# Fitting a nanobody to FRMD4A

This site on human FERM domain-containing protein 4A (FRMD4A) combines a strand's polar backbone, charged side chains and aromatic rings from nearby helices. How can one nanobody suit all three?

Target: RRCQVHLLDDRKLELLVQPKLLAKELLDLVASHFNLKEKEYFGIAFTDETGHLNWLQLDRRVLEHDFPKKSGPVVLYFCVRFYIESISYLKDNATIELFFLNAKSCIYKELIDVDSEVVFELASYILQEAKGDFSSNEVVRSDLKKLPALPTQALKEHPSLAYCEDRVIEHYKKLNGQTRGQAIVNYMSIVESLPTYGVHYYAVKDKQGIPWWLGLSYKGIFQYDYHDKVKPRKIFQWRQLENLYFREKKFSVEVHDPRRASVTRRTFGHSGIAVHTWYACPALIKSIWAMAISQHQFYLDRK

Starting nanobody: DVQLVESGGGLVQPGGSLRLSCAASGRTFSSYVVGWFRQAPGKEREFIGAISGSGGSTYYAVSEKGRFTISRDNSKNTLYLQMNSLRPEDTAVYYCAKSEYDIIYKIGGRTYYMDVWGQGTLVTVSS

In silico complex, binder last:
């Protein structure tokens, strides 16, 4: 079957995938393209027929996944699956550069919540990384037209493109003398501090039908008000969790709460157990389940 | 809506074996995680083990591993607990219970949440 893997550097890898090819073997092939050794942070994703992002399971055959029933090649995306608190934990420059490319893509696609002035500062590091030191306003304005540095929402919040460009130039002038590597580190330091960075968000509902965001990361499971992806309403760190539960349209977490006075109801044999449940369509619940298990396994591997 | 009835309890000598059964009412027994618990006189109820809705995953309390085996027969809508090498300290009322979920992933839990409980069956191990 023909597959098209979208890479983080805007290139596409065209492949004829055999029926027995494992997803791990495909990941290895893509990783060799980048001379990438630290493969554990990356995965291969696709969009299912319901519009939700899913990840290839490394121990399964590529063609056993539920791809959209469309003519043409299967469209796949190579991207960061497992985030860490800082790129300083990464050992290889190839890995750091892929994390940088992934972060730039997330900012440009507006997948990360970020204030406009921070966007302008981030754009200055993109210029420093790609073009070196500031030379003139006219060169910067030209370069900004060619680089995916300014997401549409940041531009819409201001009276003109020229205003936004001027803000970028003010930040860029301060970077004179920074190496390419220093610009990448400074860019990533800012992005890593953003509250929505590194979180996989899922739109869910509670039993009453009230919408929430459920966030999954190596830090745990987070519940957010639907209008606030930044500050979680509830935090379930992995060390606080007892079990995860799954059935069709629902996903639940079980926490031990020693301050509960009684368990005389339906939880005989357990003291202080609390269960929190969220609902979504079966395809999305499956995605949440798979991500939760993989994030918990990643958490365990780093302890 | 779903009712659980344990059977197969009784008197058994130390070193003996006993097989408990749990019959469930309902056509979708195979879609639930089910488990066994016990309560000895004067003690809190303790977890023995559980099995996934499909039967593909089994979970045992650390202290009971190797002596007890949980199985299910979805065609008969029945859960089983095979107990071998029984000891006097195994004397207890044994309960089956069901969850409303069909898949569990263990993080740190020593037991599992259950929403429906049977009435229990007494097992006495004495010479």

Numbering is sequential along each chain, not by an antibody scheme. The binder's CDR3 loop initially runs along target residues E242 to R247. All structures, and all verdicts on binding, are computed rather than measured. Each trial swaps binder residues in the working design, the best so far.

## Trial 1

Binder R27, V33 and S52 have no steady target contacts. Might R27->F, V33->T and S52->Y make a weaker binder?

Result: Yes, it is predicted to be weaker, with no reliable pose. The original contacts do not explain why. The swaps are dropped.

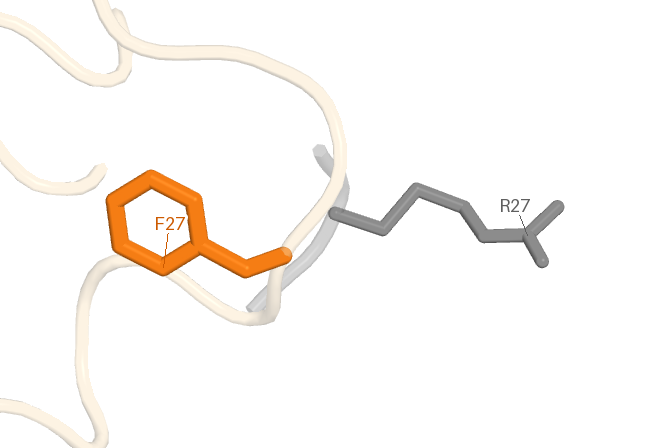
R27->F, with the old binder overlaid on the new pose (old side chain gray, new orange; target residues are blue, though none is near enough here). Dashes in these pictures mark polar contacts in a single prediction; some don't hold up in repeat predictions, and the text doesn't count them.

## Trial 2

Binder D102 pairs backbones with target F246 and touches R247, I104 rests against target N243 and Y245, and M114 grazes target R266. Do D102->W, I104->W and M114->D impair binding?

Result: Yes, predicted binding is severely impaired, and the swaps are discarded. No dependable pose emerges; two bulky tryptophans may crowd the target strand.

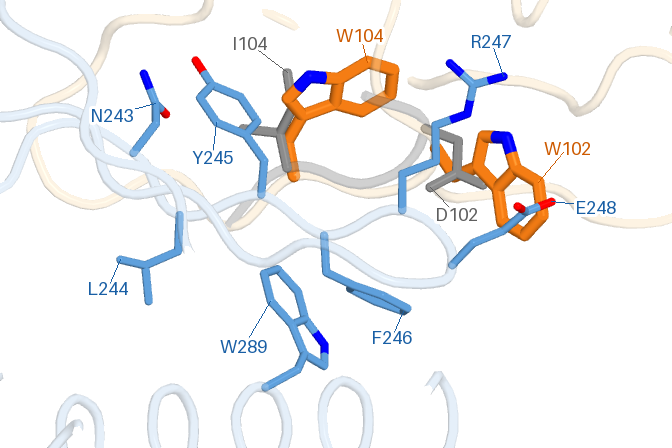
D102->W and I104->W beside target N243, Y245, F246 and R247.

## Trial 3

Binder E100 forms a salt bridge with target K250. Binder I107 touches target W238, L241, L244 and H296 and pairs backbones with E242; binder D115 lacks steady contacts. Before E100->Y, I107->L and D115->I go on an order sheet, do they hurt binding?

Result: Yes, modelled binding suffers badly, and the pose is uncertain. Losing the salt bridge may contribute, but no swap is isolated. The working design stands.

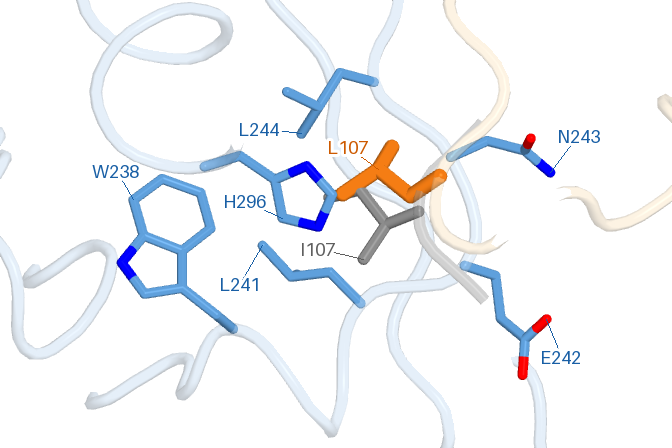
I107->L among target W238, L241, L244 and H296.

## Trial 4

Binder G109 hydrogen-bonds through its backbone to target E242, while binder R27 has no steady partner. Gain, loss or no change from R27->F and G109->D?

Result: A predicted loss, without a trustworthy pose, so neither stays. Aspartate may repel target E242 or restrict a bend that glycine allows.

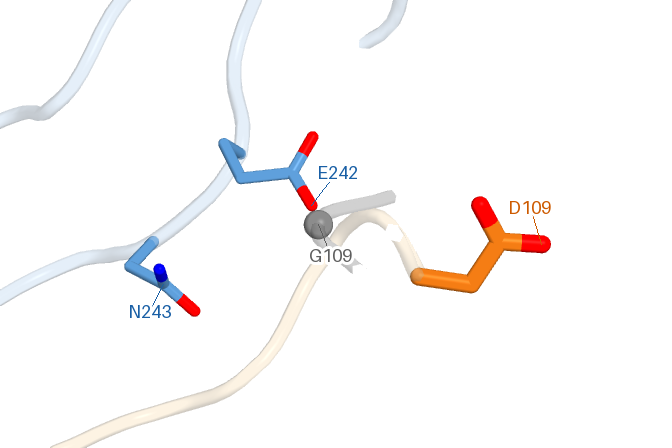
G109->D beside target E242 and N243.

## Trial 5

Binder T111 hydrogen-bonds to target N243 and touches H270. Binder Y112 also touches target N243, while binder R27 and V33 lack steady contacts. Might R27->F, V33->I, T111->F and Y112->L weaken binding?

Result: Not weaker; stronger, in fact, by prediction. All four enter the working design. Binder F111 keeps the hydrogen bond and meets target E242 and I273, while L112 meets target Y245. Binder F27 and I33 remain unengaged. Elsewhere, binder R110 gains a salt bridge and hydrogen bond to target E242, and G108 pairs backbones with target L241. A better-seated loop could explain the shared gain.

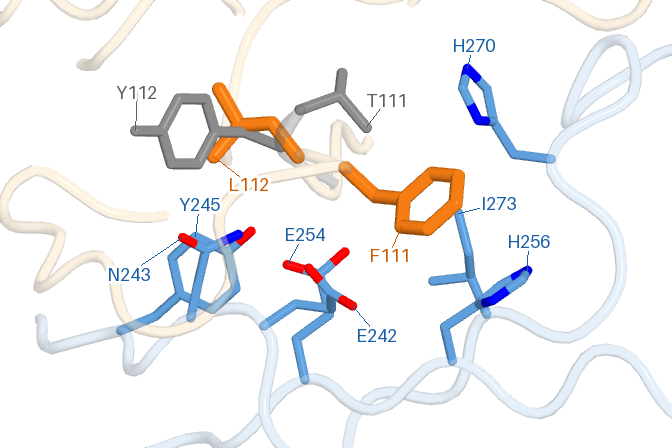
T111->F and Y112->L near target E242, N243, Y245 and I273.

## Trial 6

Binder S31 hydrogen-bonds to target R247, K98 lacks steady contacts, and F111 engages target E242, N243 and I273. Do S31->D, K98->R and F111->T impair binding?

Result: No; predicted binding is left about intact, and the working design stands. Binder D31 gains a salt bridge to target R247 as binder D102 loses its own. Binder T111 keeps only its hydrogen bond, while new framework contacts appear. These trades may cancel.

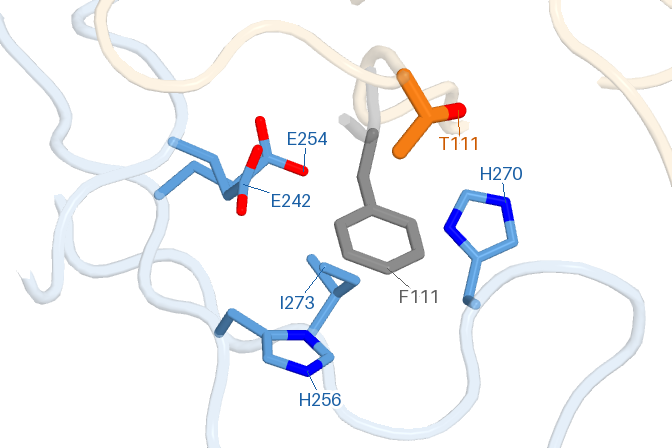
F111->T near target E242, H270 and I273.

## Trial 7

Binder D102 forms a salt bridge with target R247. Binder Y105 lies against target L244, W289, I293 and H296, and F111 against target E242 and I273. Before ordering D102->W, Y105->N and F111->Q, should we expect harm?

Result: Yes, predicted binding suffers greatly, with no credible pose, and none is kept. Small, polar asparagine probably cannot replace the ring's packing, though the lost charge may also matter.

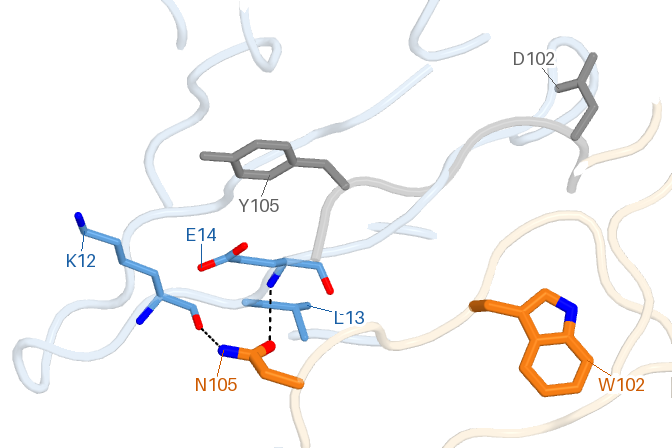
Y105->N and D102->W, with the old binder overlaid on the new pose, near target K12, L13 and E14.

## Trial 8

Binder Y32 and D102 engage target R247, Y101 touches target Y245, F246, K250 and S252, and R110 forms a salt bridge with target E242. Gain, loss or no change from Y32->E, Y101->W, D102->L and R110->H?

Result: A large computed loss; all are dropped. The pose is unresolved, but sacrificing two salt bridges while enlarging a well-surrounded ring is plausibly costly.

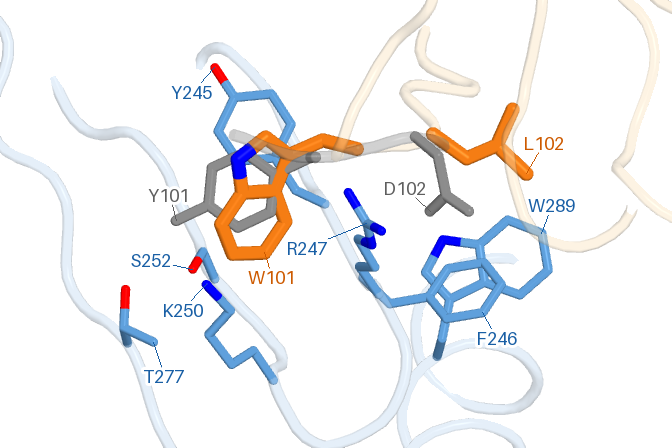
Y101->W and D102->L near target Y245, R247, K250 and S252.

## Trial 9

Binder I104 touches target N243 and Y245, and F111 rests on target E242 and I273. Might I104->L and F111->T make a weaker binder?

Result: Not weaker, just about equivalent in the model, so the working design stays. Binder L104 keeps both partners and T111 still reaches target N243 and I273, although binder G108 and G109 each lose a backbone bond. Position 104 seems to accept either branched hydrocarbon.

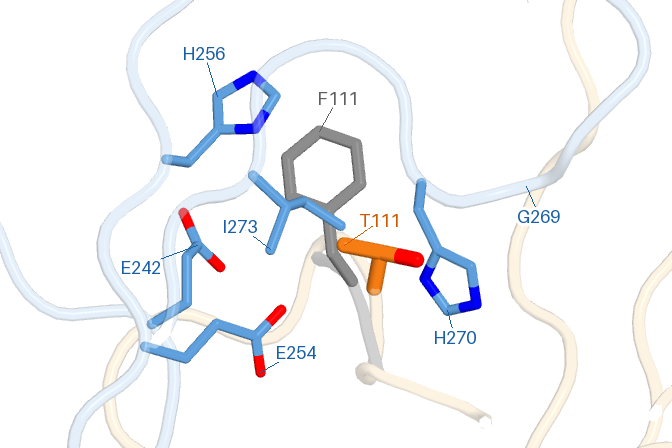
F111->T beside target E242, H270 and I273.

## Trial 10

Binder I103 touches target F246 and W289, F111 target E242 and I273, and Y113 target Y245 and V275. Binder V116 has no steady partner. Do I103->Y, F111->T, Y113->L and V116->R impair binding?

Result: No, they improve predicted binding, and all four carry forward. Binder Y103 and L113 retain their predecessors' partners, T111 keeps only its bond to target N243, and R116 makes no steady contact. Binder G108 loses its bond to target L241, and L112 leaves target Y245. Tyrosine may suit the aromatic neighbors of position 103, but the contacts do not establish the cause.

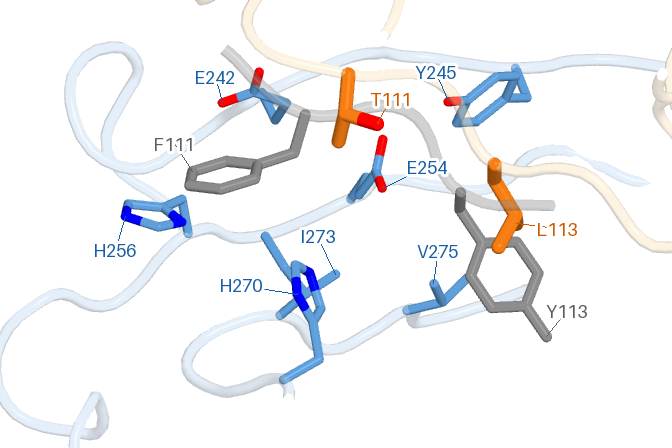
Y113->L and F111->T near target E242, Y245, I273 and V275.

## Trial 11

Binder D102 engages target F246 and R247, Y103 touches target F246 and W289, and I107 sits among target W238, L241, L244 and H296. Before D102->Y, Y103->L and I107->T are ordered, do they hurt binding?

Result: Yes, computed binding suffers heavily, leaving no convincing pose, and the swaps are rejected. Losing a charge pair and shrinking two packing side chains could each contribute.

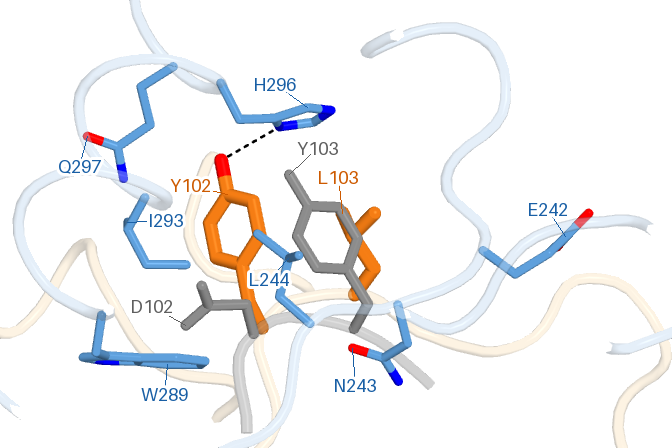
D102->Y and Y103->L, with the old binder overlaid on the new pose, near target L244, W289 and H296.

## Trial 12

Binder D102 pairs its charge with target R247, Y105 hydrogen-bonds to target H296 amid its packing contacts, and L113 touches target Y245 and V275. Gain, loss or no change from D102->E, Y105->F and L113->Y?

Result: Essentially no predicted change; the working design remains. Binder E102 touches target R247 without the salt bridge, F105 keeps its packing without the bond to target H296, and Y113 shifts its packing to target H270. The ring at 105 seems more important than its hydroxyl, although new hydrogen bonds from binder R45 and M114 may compensate.

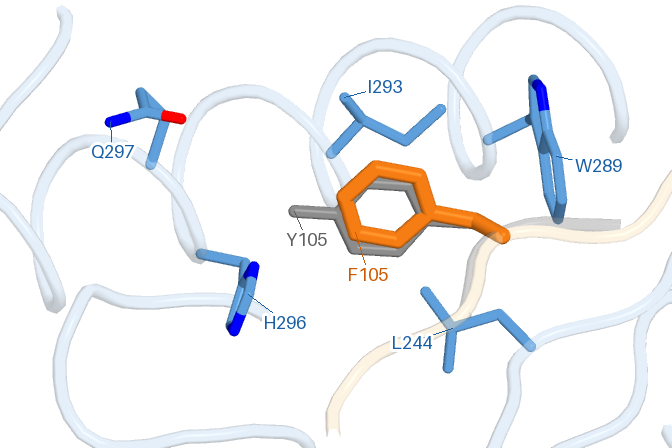
Y105->F among target L244, W289, I293 and H296.

## Trial 13

Binder I107 contacts target W238, L241, L244 and H296 and pairs backbones with E242. Might I107->L alone weaken binding?

Result: No, it is predicted to strengthen it, and the swap is kept. Leucine preserves those contacts and adds packing against target E242 and N243. Branching farther from the backbone apparently fits better. This suggests that the loss in trial 3 involves the accompanying swaps, though the working design differs.

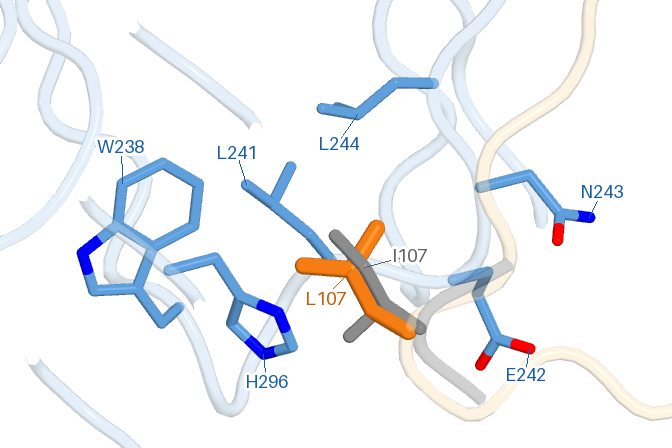
I107->L among target W238, L241, E242, N243, L244 and H296.

## Trial 14

Binder Y101 lies against target Y245, F246, K250 and S252, hydrogen-bonding to the last. Binder T111 bonds through its backbone to target N243. Do Y101->T and T111->Q impair binding?

Result: Yes, predicted binding is sharply impaired, with no reliable pose, and both are dropped. Threonine probably cannot span the surface that tyrosine covers, although glutamine may share the blame.

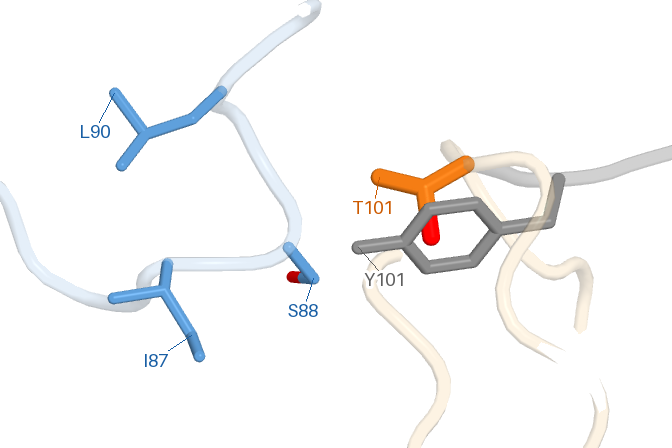
Y101->T, with the old binder overlaid on the new pose, near target I87, S88 and L90.

## What this target wants

The best design comes from trial 13 and carries R27->F, V33->I, I103->Y, I107->L, Y112->L, Y113->L and V116->R. It is predicted to bind far better than the start, with moderate confidence in its interface.

Final nanobody: DVQLVESGGGLVQPGGSLRLSCAASGFTFSSYIVGWFRQAPGKEREFIGAISGSGGSTYYAVSEKGRFTISRDNSKNTLYLQMNSLRPEDTAVYYCAKSEYDYIYKLGGRTLLMDRWGQGTLVTVSS

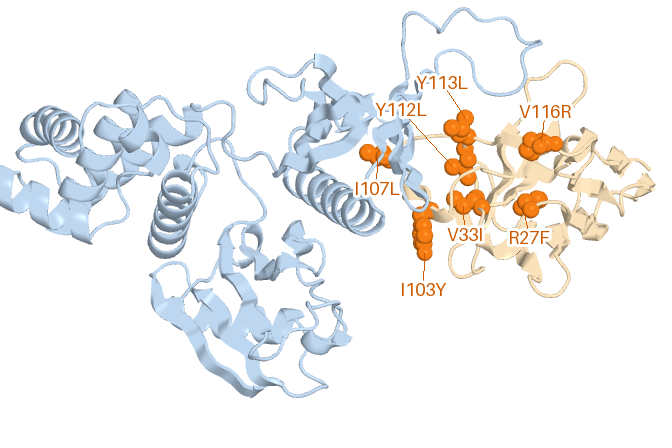
The final complex, with the target pale blue, the binder pale orange and side chains differing from the start as orange spheres.

The predictions favor a CDR3 that pairs its backbone with target E242, L244 and F246 and covers the neighboring hydrophobic surfaces. Leucine at binder 107 has the clearest support, as the only swap tested alone. Grouped swaps suggest tyrosine at 101, an aromatic ring at 105, tyrosine or isoleucine at 103, and a branched hydrocarbon at 104. They also favor acids at 100 and 102, facing target K250 and R247, and glycine at 109. Binder 111 accepts threonine or phenylalanine, and 113 leucine or tyrosine.

The predictions disfavor combinations that replace those acids with bulky neutral residues, put small polar residues at binder 101, 105 or 107, or place an acid at 109 beside target E242.